Antibody Fv design against an Enterobacterales acyltransferase

The target is an acyltransferase from Enterobacterales, and the sequence used may be just one domain of it. The site spans several strands and nearby loops, mixing acidic residues and arginines with some nonpolar side chains. All structures and effects on binding described here come from computational prediction, not from laboratory tests.

Target sequence: EFLPNTRISNSAVVFARERLDVEDHVFIGHFSVLDATYGLRIGEGCQIGFFTGVFTHSSHAAIRLYGREYVNVPHKQAYFTAPVEIGRYCFIGAHATLLPGTRLGKGSVVSAYSLVQG

Starting Fv: VH: QVQLVQSGAEVKKPGASVKVSCKASGYTFTDHRMNWVRQAPGQGLEWMGWILARFDSTNYAQKVQGRVTMTADTSTSTAYMDLRSLRSDDTAVYYCARASRGPYSNHLGGLDVWGQGTTVTVSS VL: DIVMTQTPLSLSVTPGQPASISCKSSQSLLHDNGKSSLYWYLQKPGQPPQLLIYEASNRASGVPDRFSGSGSGTDFTLKISRVEAEDVGIYYCMQNKYKKATFGQGTKVEIK

Predicted complex (target, then binder):
């Protein structure tokens, strides 16, 4: 359940919704992915464009490290998890990707097709 | 043991300001919303707002919007409620209370731990 | 604001007898996860409030099982199966569905 003036497209995909904290007056455009598995906060007044990805975990390096043994290793090295925090009144351009651990200060602008980490 | 300890009683004149402190211990202070609730003599509970220190995020009740500022000092795990332009009907016991759910939660939870209360008296 | 209405406002109970308090909200408190953002508190004389029931029906830690909450949406009930002397005080319901809280008026429970 989102606040009354927040609009998240019905074509957006949300993982781990119980760990997603979205303030009011947020807009999230079509076909965006919101991965809240390890915590995602979106401050008031943010506008997130179409086709964006917000990810709180990544296994890309871990799958290369472990190969076929990936599923058998309970505590994987190079498996990155971290929350993403988006400050109030940020603008996230279409096709931008925010990686685990991204912390955007208030009023940040992320250009279309940008890859952001840190 | 989670504990909230508030500053002592205050007597103020109309037009003045008061700042009540609430020192938290026994949990990760920045990860839980700190609420402020007041109770005028013989009256019920009135929610005033909360602060979530991790994100410097506040939310105030409409009735006190514009007169209240809630802040936090993360180095001392202390929340503050500053109420300005005091009137006689601001006379109340002021409580801080922790919301039970941590950060990154869509649901705030209940107020599971309360401070002892701070009496603020506003009189000429 | 979501208005919370409690009935009765005062209740006098013989020790060992049950008590029931109603709380109605002006809007549905139901979230899309199937839980209601409804909480019950007891304020004993001279003490701060204490949480009894969270999410309409779950007892908070340390709360005796004679306290039970029920209801969903707009209509909620707190029941005390056998009132004891230590249960005297004022009971409040509270909602915070849209991240702003409002309390009911309170129900004073006394022993006759």
């Amino acid at each position: 359940e989102f606040l009354p003036n927040t609009r998240i497209s019905n074509s957006a995909v949300v993982f781990a919704r119980e760990r997603l904290d979205v303030e009011d007056h947020v807009f999230i455009g079509h076909f965006s992915v919101l991965d809240a598995t390890y915590g995602l906060r979106i401050g008031e007044g943010c506008q997130i464009g179409f086709f964006t990805g917000v990810f709180t975990h990544s296994s890309h390096a871990a799958i290369r490290l472990y190969g076929r043994e990936y599923v058998n290793v309970p505590h994987k090295q190079a498996y990155f998890t971290a929350p993403v925090e988006i400050g109030r009144y940020c603008f996230i351009g279409a096709h931008a990707t925010l990686l685990p651990g991204t912390r955007l200060g208030k009023g940040s602008v992320v250009s279309a097709y940008s890859l952001v980490q840190g | 043991q989670v504990q909230l300890v508030q500053s002592g009683a205050e007597v103020k004149k109309p037009g003045a300001s008061v700042k009540v402190s609430c020192k938290a211990s026994g949990y990760t202070f920045t990860d839980h919303r700190m609420n402020w609730v007041r109770q005028a003599p013989g009256q019920g509970l009135e929610w005033m707002g909360w602060i979530l220190a991790r994100f410097d995020s506040t939310n105030y009740a409409q009735k006190v919007q514009g007169r209240v500022t809630m802040t936090a000092d993360t180095s001392t795990s202390t929340a503050y409620m500053d109420l300005r332009s005091l009137r006689s009907d601001d006379t109340a016991v002021y409580y801080c209370a922790r919301a039970s759910r941590g950060p990154y939660s869509n649901h705030l939870g209940g107020l599971d731990v309360w401070g002892q209360g701070t009496t603020v008296t506003v009189s000429s | 604001d979501i208005v919370m209405t409690q009935t009765p406002l005062s209740l006098s109970v013989t020790p060992g007898q049950p008590a029931s308090i109603s709380c109605k909200s002006s809007q549905s408190l139901l979230h899309d996860n199937g839980k209601s953002s409804l909480y019950w508190y007891l304020q004993k004389p001279g003490q701060p409030p204490q949480l009894l029931i969270y999410e309409a029906s779950n007892r908070a830690s340390g709360v005796p099982d004679r306290f039970s909450g029920s209801g969903s949406g707009t209509d909620f009930t707190l029941k005390i199966s056998r009132v004891e002397a230590e249960d005297v005080g004022i009971y409040y319901c509270m909602q915070n569905k849209y991240k702003k809280a409002t309390f009911g008026q309170g129900t004073k429970v006394e022993i006759k």

Numbering is sequential along each chain. Binder residues are marked VH or VL, and unmarked residues belong to the target. The strand portion of the site comprises L20, D21, V22, L40, R41, V84 and E85, while loops supply E1 to L3, R17 to R19, E23, G39, P83, R88 and R103. Each design is built on and compared with the incumbent, the best design so far, which is initially the starting Fv.

VH R54->Q + VH Y104->N has a strongly negative predicted binding outlook. In the incumbent, VH R54 in CDR-H2 forms a salt bridge with E85. VH Y104 in CDR-H3 lies against R19, G39, L40, R41, P83 and E85 and hydrogen bonds to E85. The mutations remove a charge and a broad ring together, and the model cannot place the Fv with confidence. Either loss could be responsible.

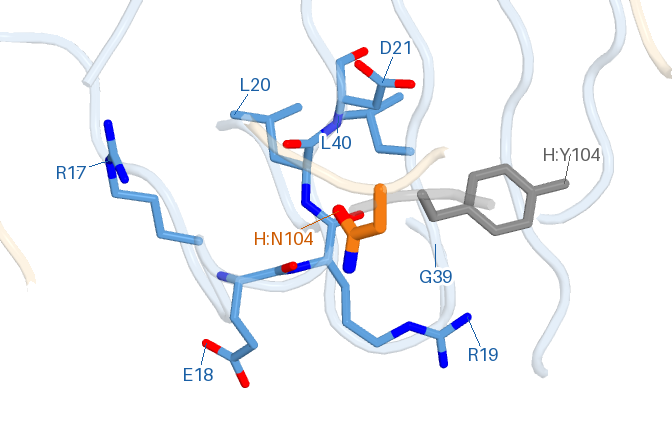
VH Y104->N laid onto the earlier pose near R19, G39 and L40, with the old side chain gray, the new one orange and target residues blue. In every panel, a dashed line is a polar contact in that particular model; some don't hold up in repeat predictions, and the text doesn't count them.

When it comes to VH R54->M + VH S57->T, predicted binding gets much worse. No reliable pose emerges. Methionine is long but cannot pair with the charge of E85, and threonine's extra methyl might disturb the hydrogen bond from VH S57 to R41. Both failures so far remove VH R54, which suggests that its salt bridge matters.

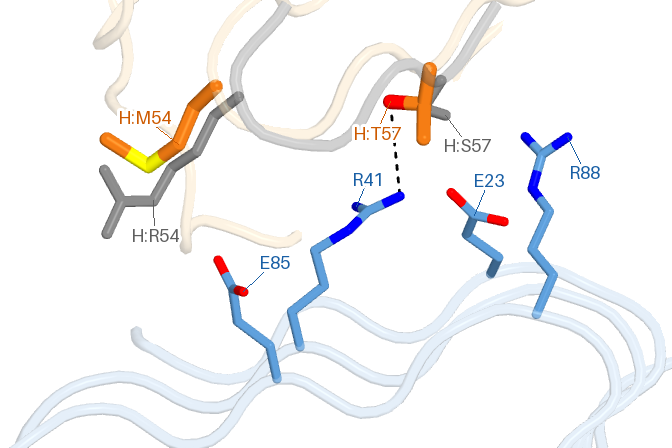
VH R54->M and VH S57->T with E23, R41, E85 and R88.

Binding after VH Y104->F + VH N106->S + VL K99->R is predicted to be much stronger. VH F104 gives up the hydrogen bond to E85 and the packing on R19 but keeps the rest of the ring's footprint. Where VH N106 only grazed the target, serine settles against E18 with a backbone-to-backbone hydrogen bond. In CDR-L3, VL R99 retains lysine's contact with L3 and its salt bridges to D21 and E23, though it loses a hydrogen bond to the V22 backbone and approaches the like-charged R41. The credit cannot be divided, and all three mutations enter the new incumbent.

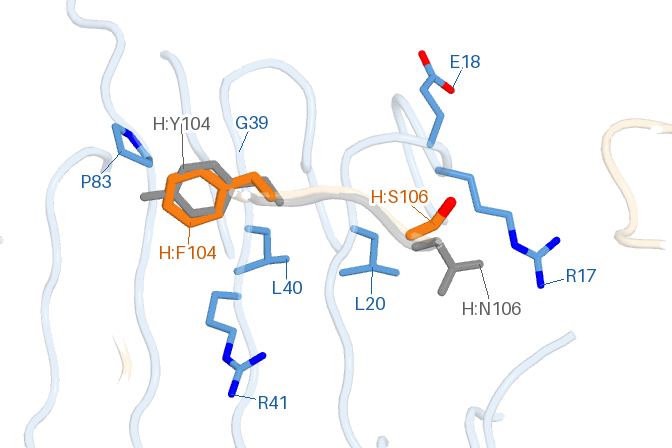
VH Y104->F and VH N106->S with E18, G39, L40, R41 and P83.

VH F104->L is likely to be highly detrimental to binding relative to the incumbent. This mutation alone leaves the pose uncertain. Leucine is also hydrophobic, so the surface formed by G39, L40, R41, P83 and E85 appears to need the broad, flat face of an aromatic ring.

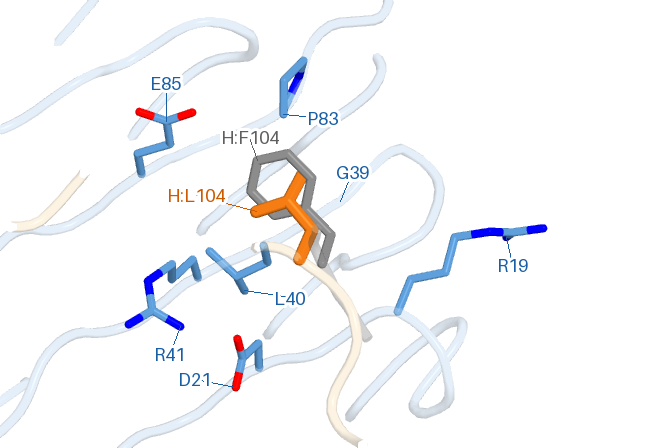
VH F104->L with G39, L40, R41, P83 and E85.

For VH R33->D + VH F104->T + VH S105->R, the computed outlook is very poor. VH R33 in CDR-H1 forms salt bridges with D21 and E23, which aspartate would be expected to repel. The ring at VH 104 also goes, and a bulky arginine replaces a serine that only skims the target. The complex has no dependable pose, with several plausible causes.

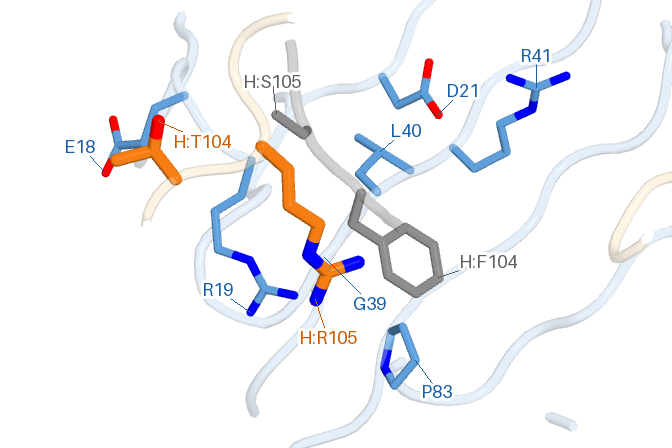
VH F104->T and VH S105->R laid onto the earlier pose near E18, D21, L40 and R41.

With VH S105->I + VL R99->K, modelled binding gets worse. VH I105 makes only glancing contact, much as serine did. VL K99 keeps the salt bridge to D21 and regains the V22 backbone hydrogen bond, but loses E23 and L3. Arginine's wider charged group may span the acidic pair more reliably, although lysine did reach both in the starting Fv.

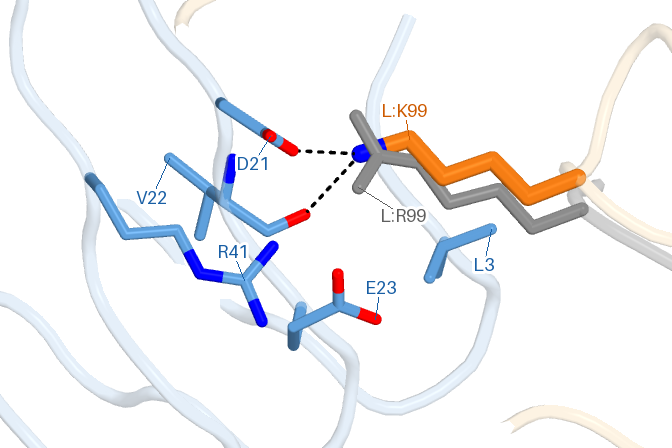
VL R99->K with L3, D21, V22 and E23.

Predicted binding after VH D56->E + VH F104->Y + VL D32->S is weaker. Tyrosine restores the hydrogen bond to E85, but VH E56 loses the backbone hydrogen bond that aspartate made to R88. In CDR-L1, VL S32 exchanges a salt bridge with R17 and packing on E1 for a backbone hydrogen bond to E1. Which mutation costs most is unclear.

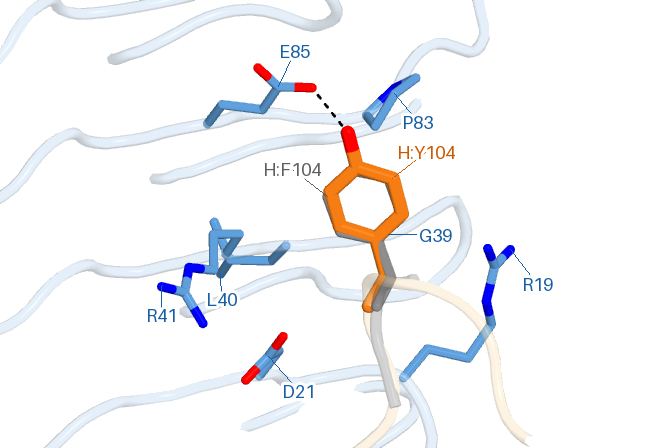
VH F104->Y with G39, L40, R41, P83 and E85.

VH F104->D + VL Y98->K + VL R99->Y is expected to harm binding severely. Aspartate puts a small acid where a ring lay beside E85, VL K98 removes the ring resting on L3 and P4, and VL Y99 offers no charge to D21 and E23. The model finds no convincing arrangement.

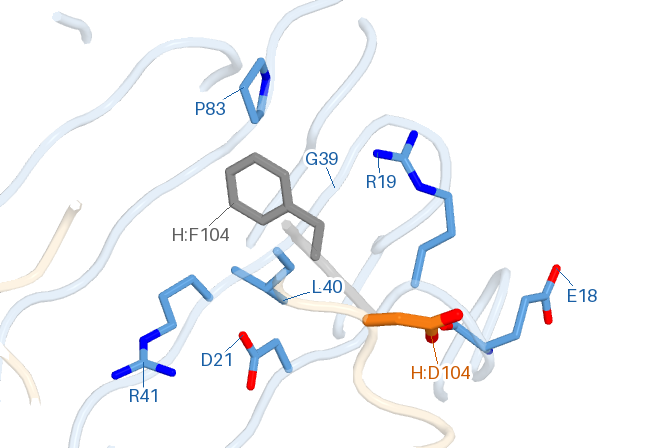
VH F104->D laid onto the earlier pose near G39, L40, R41 and P83.

The predicted outlook for VH R33->Y + VL R99->K is strongly negative. The Fv again lacks a trustworthy pose. Earlier designs dock with lysine at VL 99, so the likelier cause is the loss of VH R33 and its salt bridges to D21 and E23.

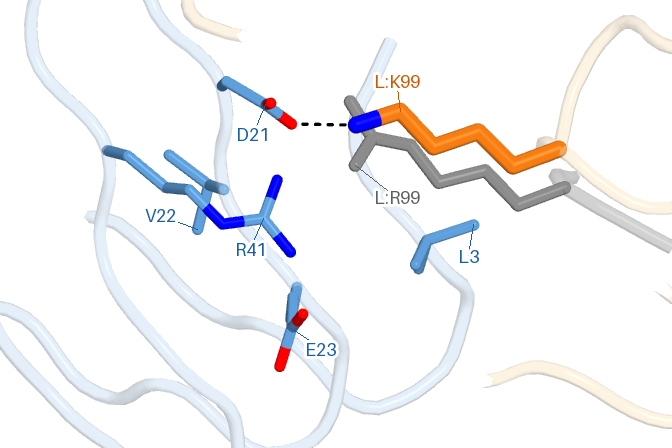
VL R99->K with L3, D21, E23 and R41.

As for VH F55->I, computed binding gets worse. The phenylalanine in CDR-H2 rests against both R41 and E85, whereas isoleucine reaches only R41. VH R54 also ends up near the like-charged R41. A branched aliphatic side chain seems unable to cover the span that the ring does.

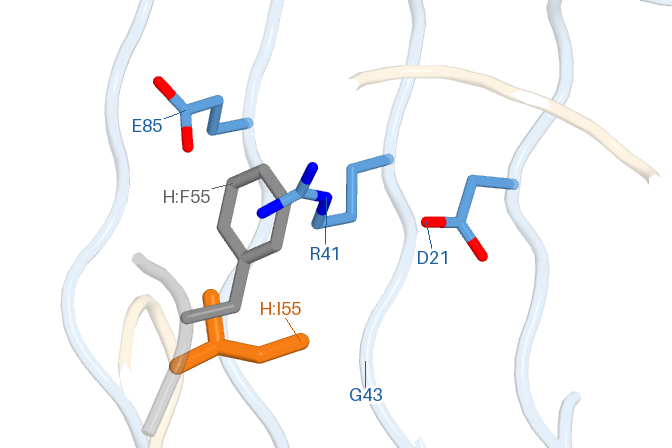
VH F55->I with R41 and E85.

Binding after VL H31->R + VL D32->S is predicted to be stronger. VL H31 has no consistent contact in the incumbent, and arginine only brushes E1. VL S32 again trades the R17 salt bridge for a backbone hydrogen bond to E1. Elsewhere, VH S106 gains a hydrogen bond to E18 and VL K97 comes to rest on E1. A more positive CDR-L1 may suit these glutamates, though neither mutation is tested alone. Both pass into the new incumbent.

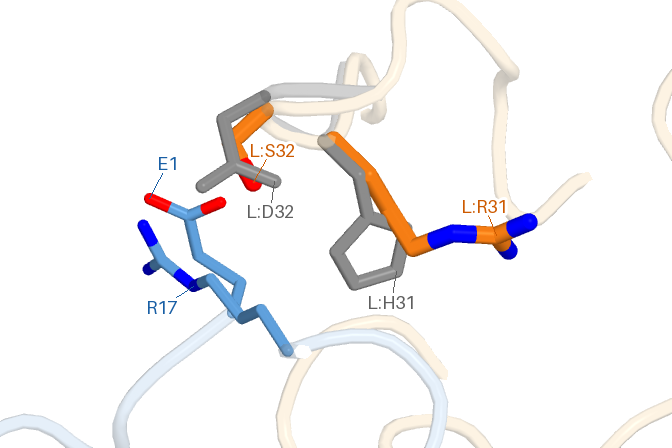
VL H31->R and VL D32->S with E1 and R17.

VH L52->F + VH D56->R is likely neutral for binding relative to the incumbent. Both side chains at VH 52 make only marginal contact. VH R56 loses the backbone hydrogen bond and salt bridge that aspartate makes with R88 in this incumbent, so that pairing appears dispensable unless the new ring compensates. Neither mutation is kept.

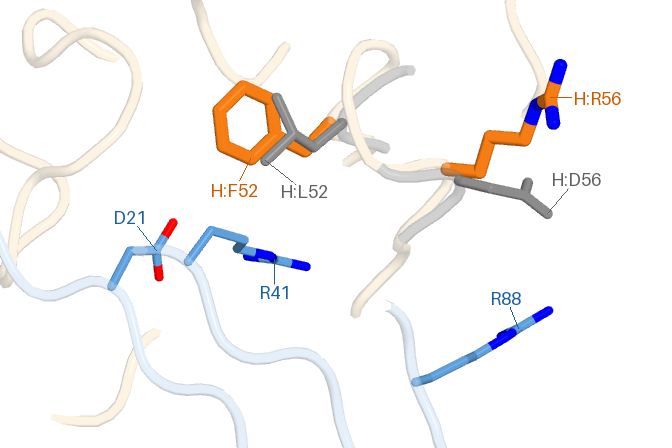
VH L52->F and VH D56->R with D21, R41 and R88.

For VH R54->E + VH S106->L, the modelled outlook is sharply negative. Glutamate places a negative charge where arginine paired with E85, and leucine lacks the hydroxyl with which VH S106 hydrogen bonds to E18. No pose is well supported, as with the other replacements of VH R54.

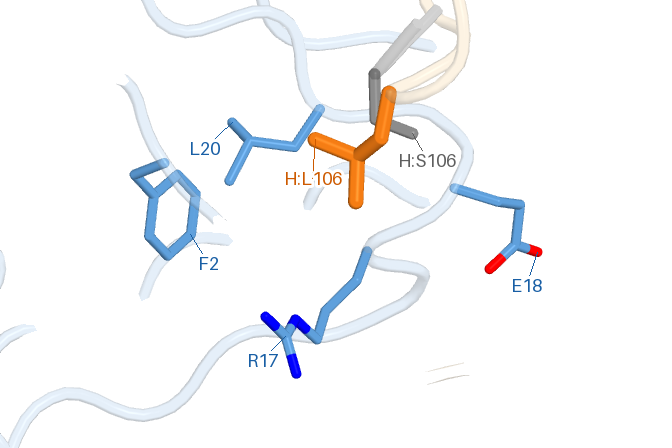
VH S106->L with R17, E18 and L20.

When it comes to VH S106->I + VL N33->Y + VL R99->Y, predicted binding gets far worse. VH S106 and VL N33 both hydrogen bond to E18 and sit close against it, so bulkier residues may crowd that glutamate. VL Y99 also removes a positive partner of D21 and E23. The placement becomes uncertain, and no single cause can be assigned.

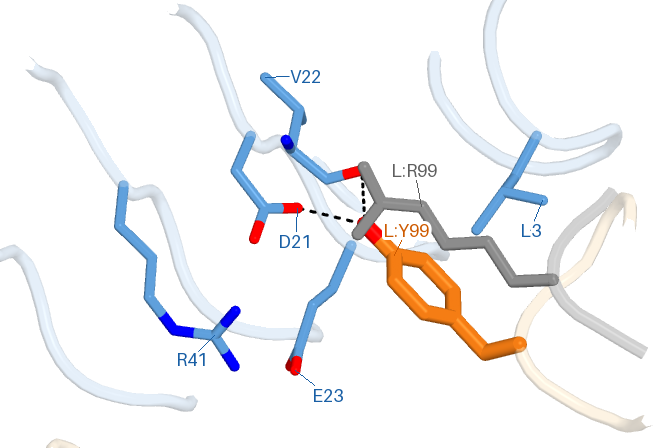
VL R99->Y with L3, D21 and E23.

Binding after VH L52->D + VH F104->I is expected to be much weaker. The model yields no credible pose. VH L52 is only lightly in touch with R41, so the lost ring at VH 104 is the stronger suspect, in line with the leucine result.

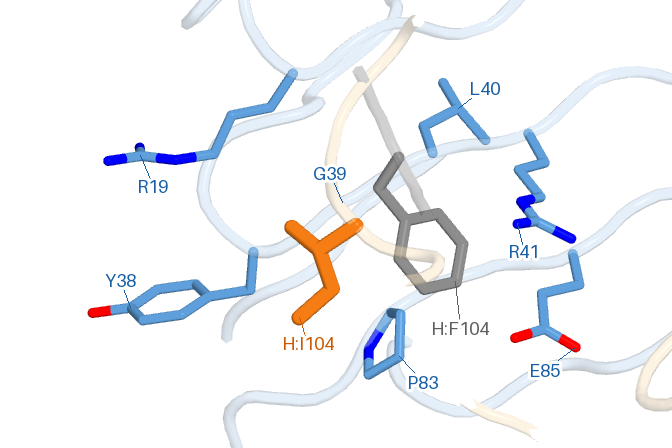
VH F104->I with G39, L40, R41, P83 and E85.

VH F55->Y is likely to benefit binding relative to the incumbent. Tyrosine preserves the packing on R41 and E85 and adds a hydrogen bond to E85. That bond probably explains the gain, which comes even though VH R54 moves near the like-charged R103. This design becomes the incumbent.

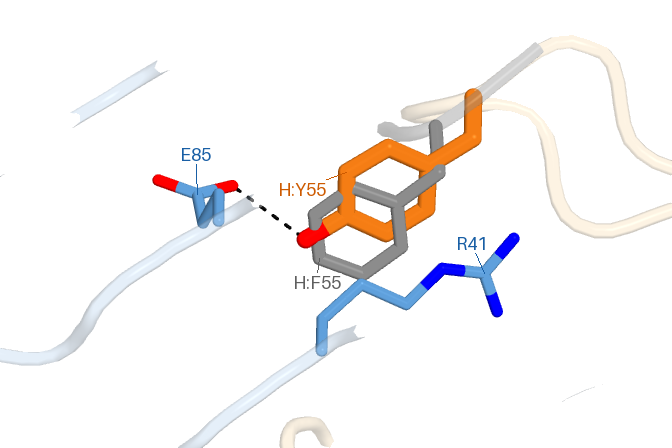
VH F55->Y with R41 and E85.

VH Y55->F + VH F104->Y + VH H107->K has a strongly negative computed outlook. The hydrogen bond to E85 shifts from VH 55 to VH 104, whose backbone hydrogen bond to R19 disappears. VH K107 forms a salt bridge with E18, which histidine scarcely reached. Undoing VH Y55 probably contributes, but the contacts do not explain so large a drop.

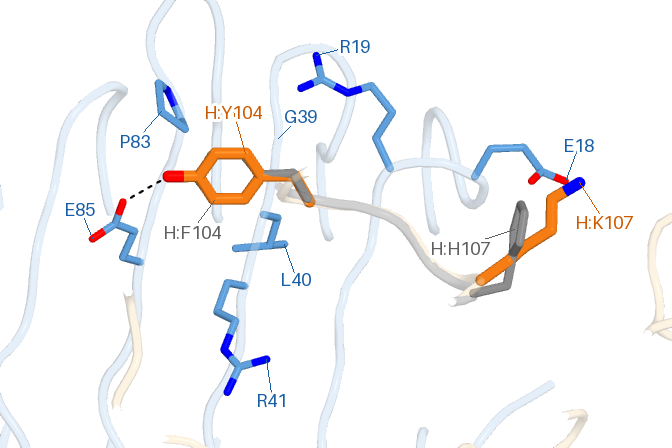
VH F104->Y and VH H107->K with E18, R19, R41 and E85.

The best design overall carries VH F55->Y + VH Y104->F + VH N106->S + VL H31->R + VL D32->S + VL K99->R. Its interface is confidently modelled, and it is predicted to bind far better than the starting Fv.

Final Fv: VH: QVQLVQSGAEVKKPGASVKVSCKASGYTFTDHRMNWVRQAPGQGLEWMGWILARYDSTNYAQKVQGRVTMTADTSTSTAYMDLRSLRSDDTAVYYCARASRGPFSSHLGGLDVWGQGTTVTVSS VL: DIVMTQTPLSLSVTPGQPASISCKSSQSLLRSNGKSSLYWYLQKPGQPPQLLIYEASNRASGVPDRFSGSGSGTDFTLKISRVEAEDVGIYYCMQNKYRKATFGQGTKVEIK

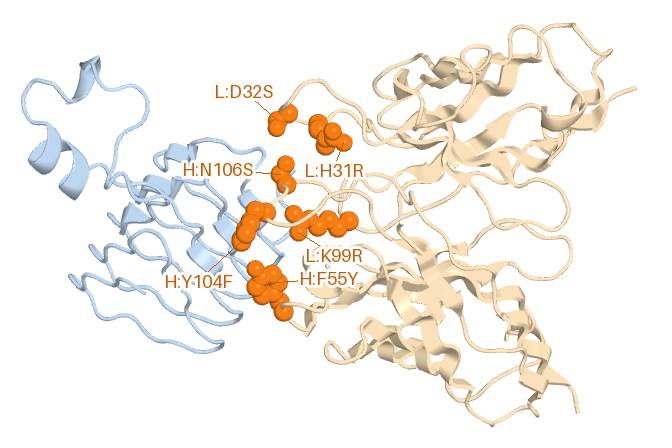
The whole final complex, with the target pale blue, the binder pale orange and side chains that differ from the start shown as orange spheres.

The predictions favor aromatic rings on the patch around R41 and E85. At VH 104 they favor phenylalanine, since every nonaromatic replacement comes with a lost pose and both designs restoring tyrosine fall behind, albeit alongside other mutations. At VH 55 they favor tyrosine, which both packs and hydrogen bonds to E85.

They also favor arginine at VH 33 and VL 99 facing D21 and E23, and at VH 54 facing E85. Small polar residues at VH 106 and VL 33 appear to suit E18, VL Y98 covers L3, and VL R31 with VL S32 is the preferred pair near E1. VH 52 and VH 56 seem more tolerant. The changes to avoid are aliphatic stand-ins for the rings, neutral or acidic replacements for those arginines, and probably bulky hydrophobic residues against E18.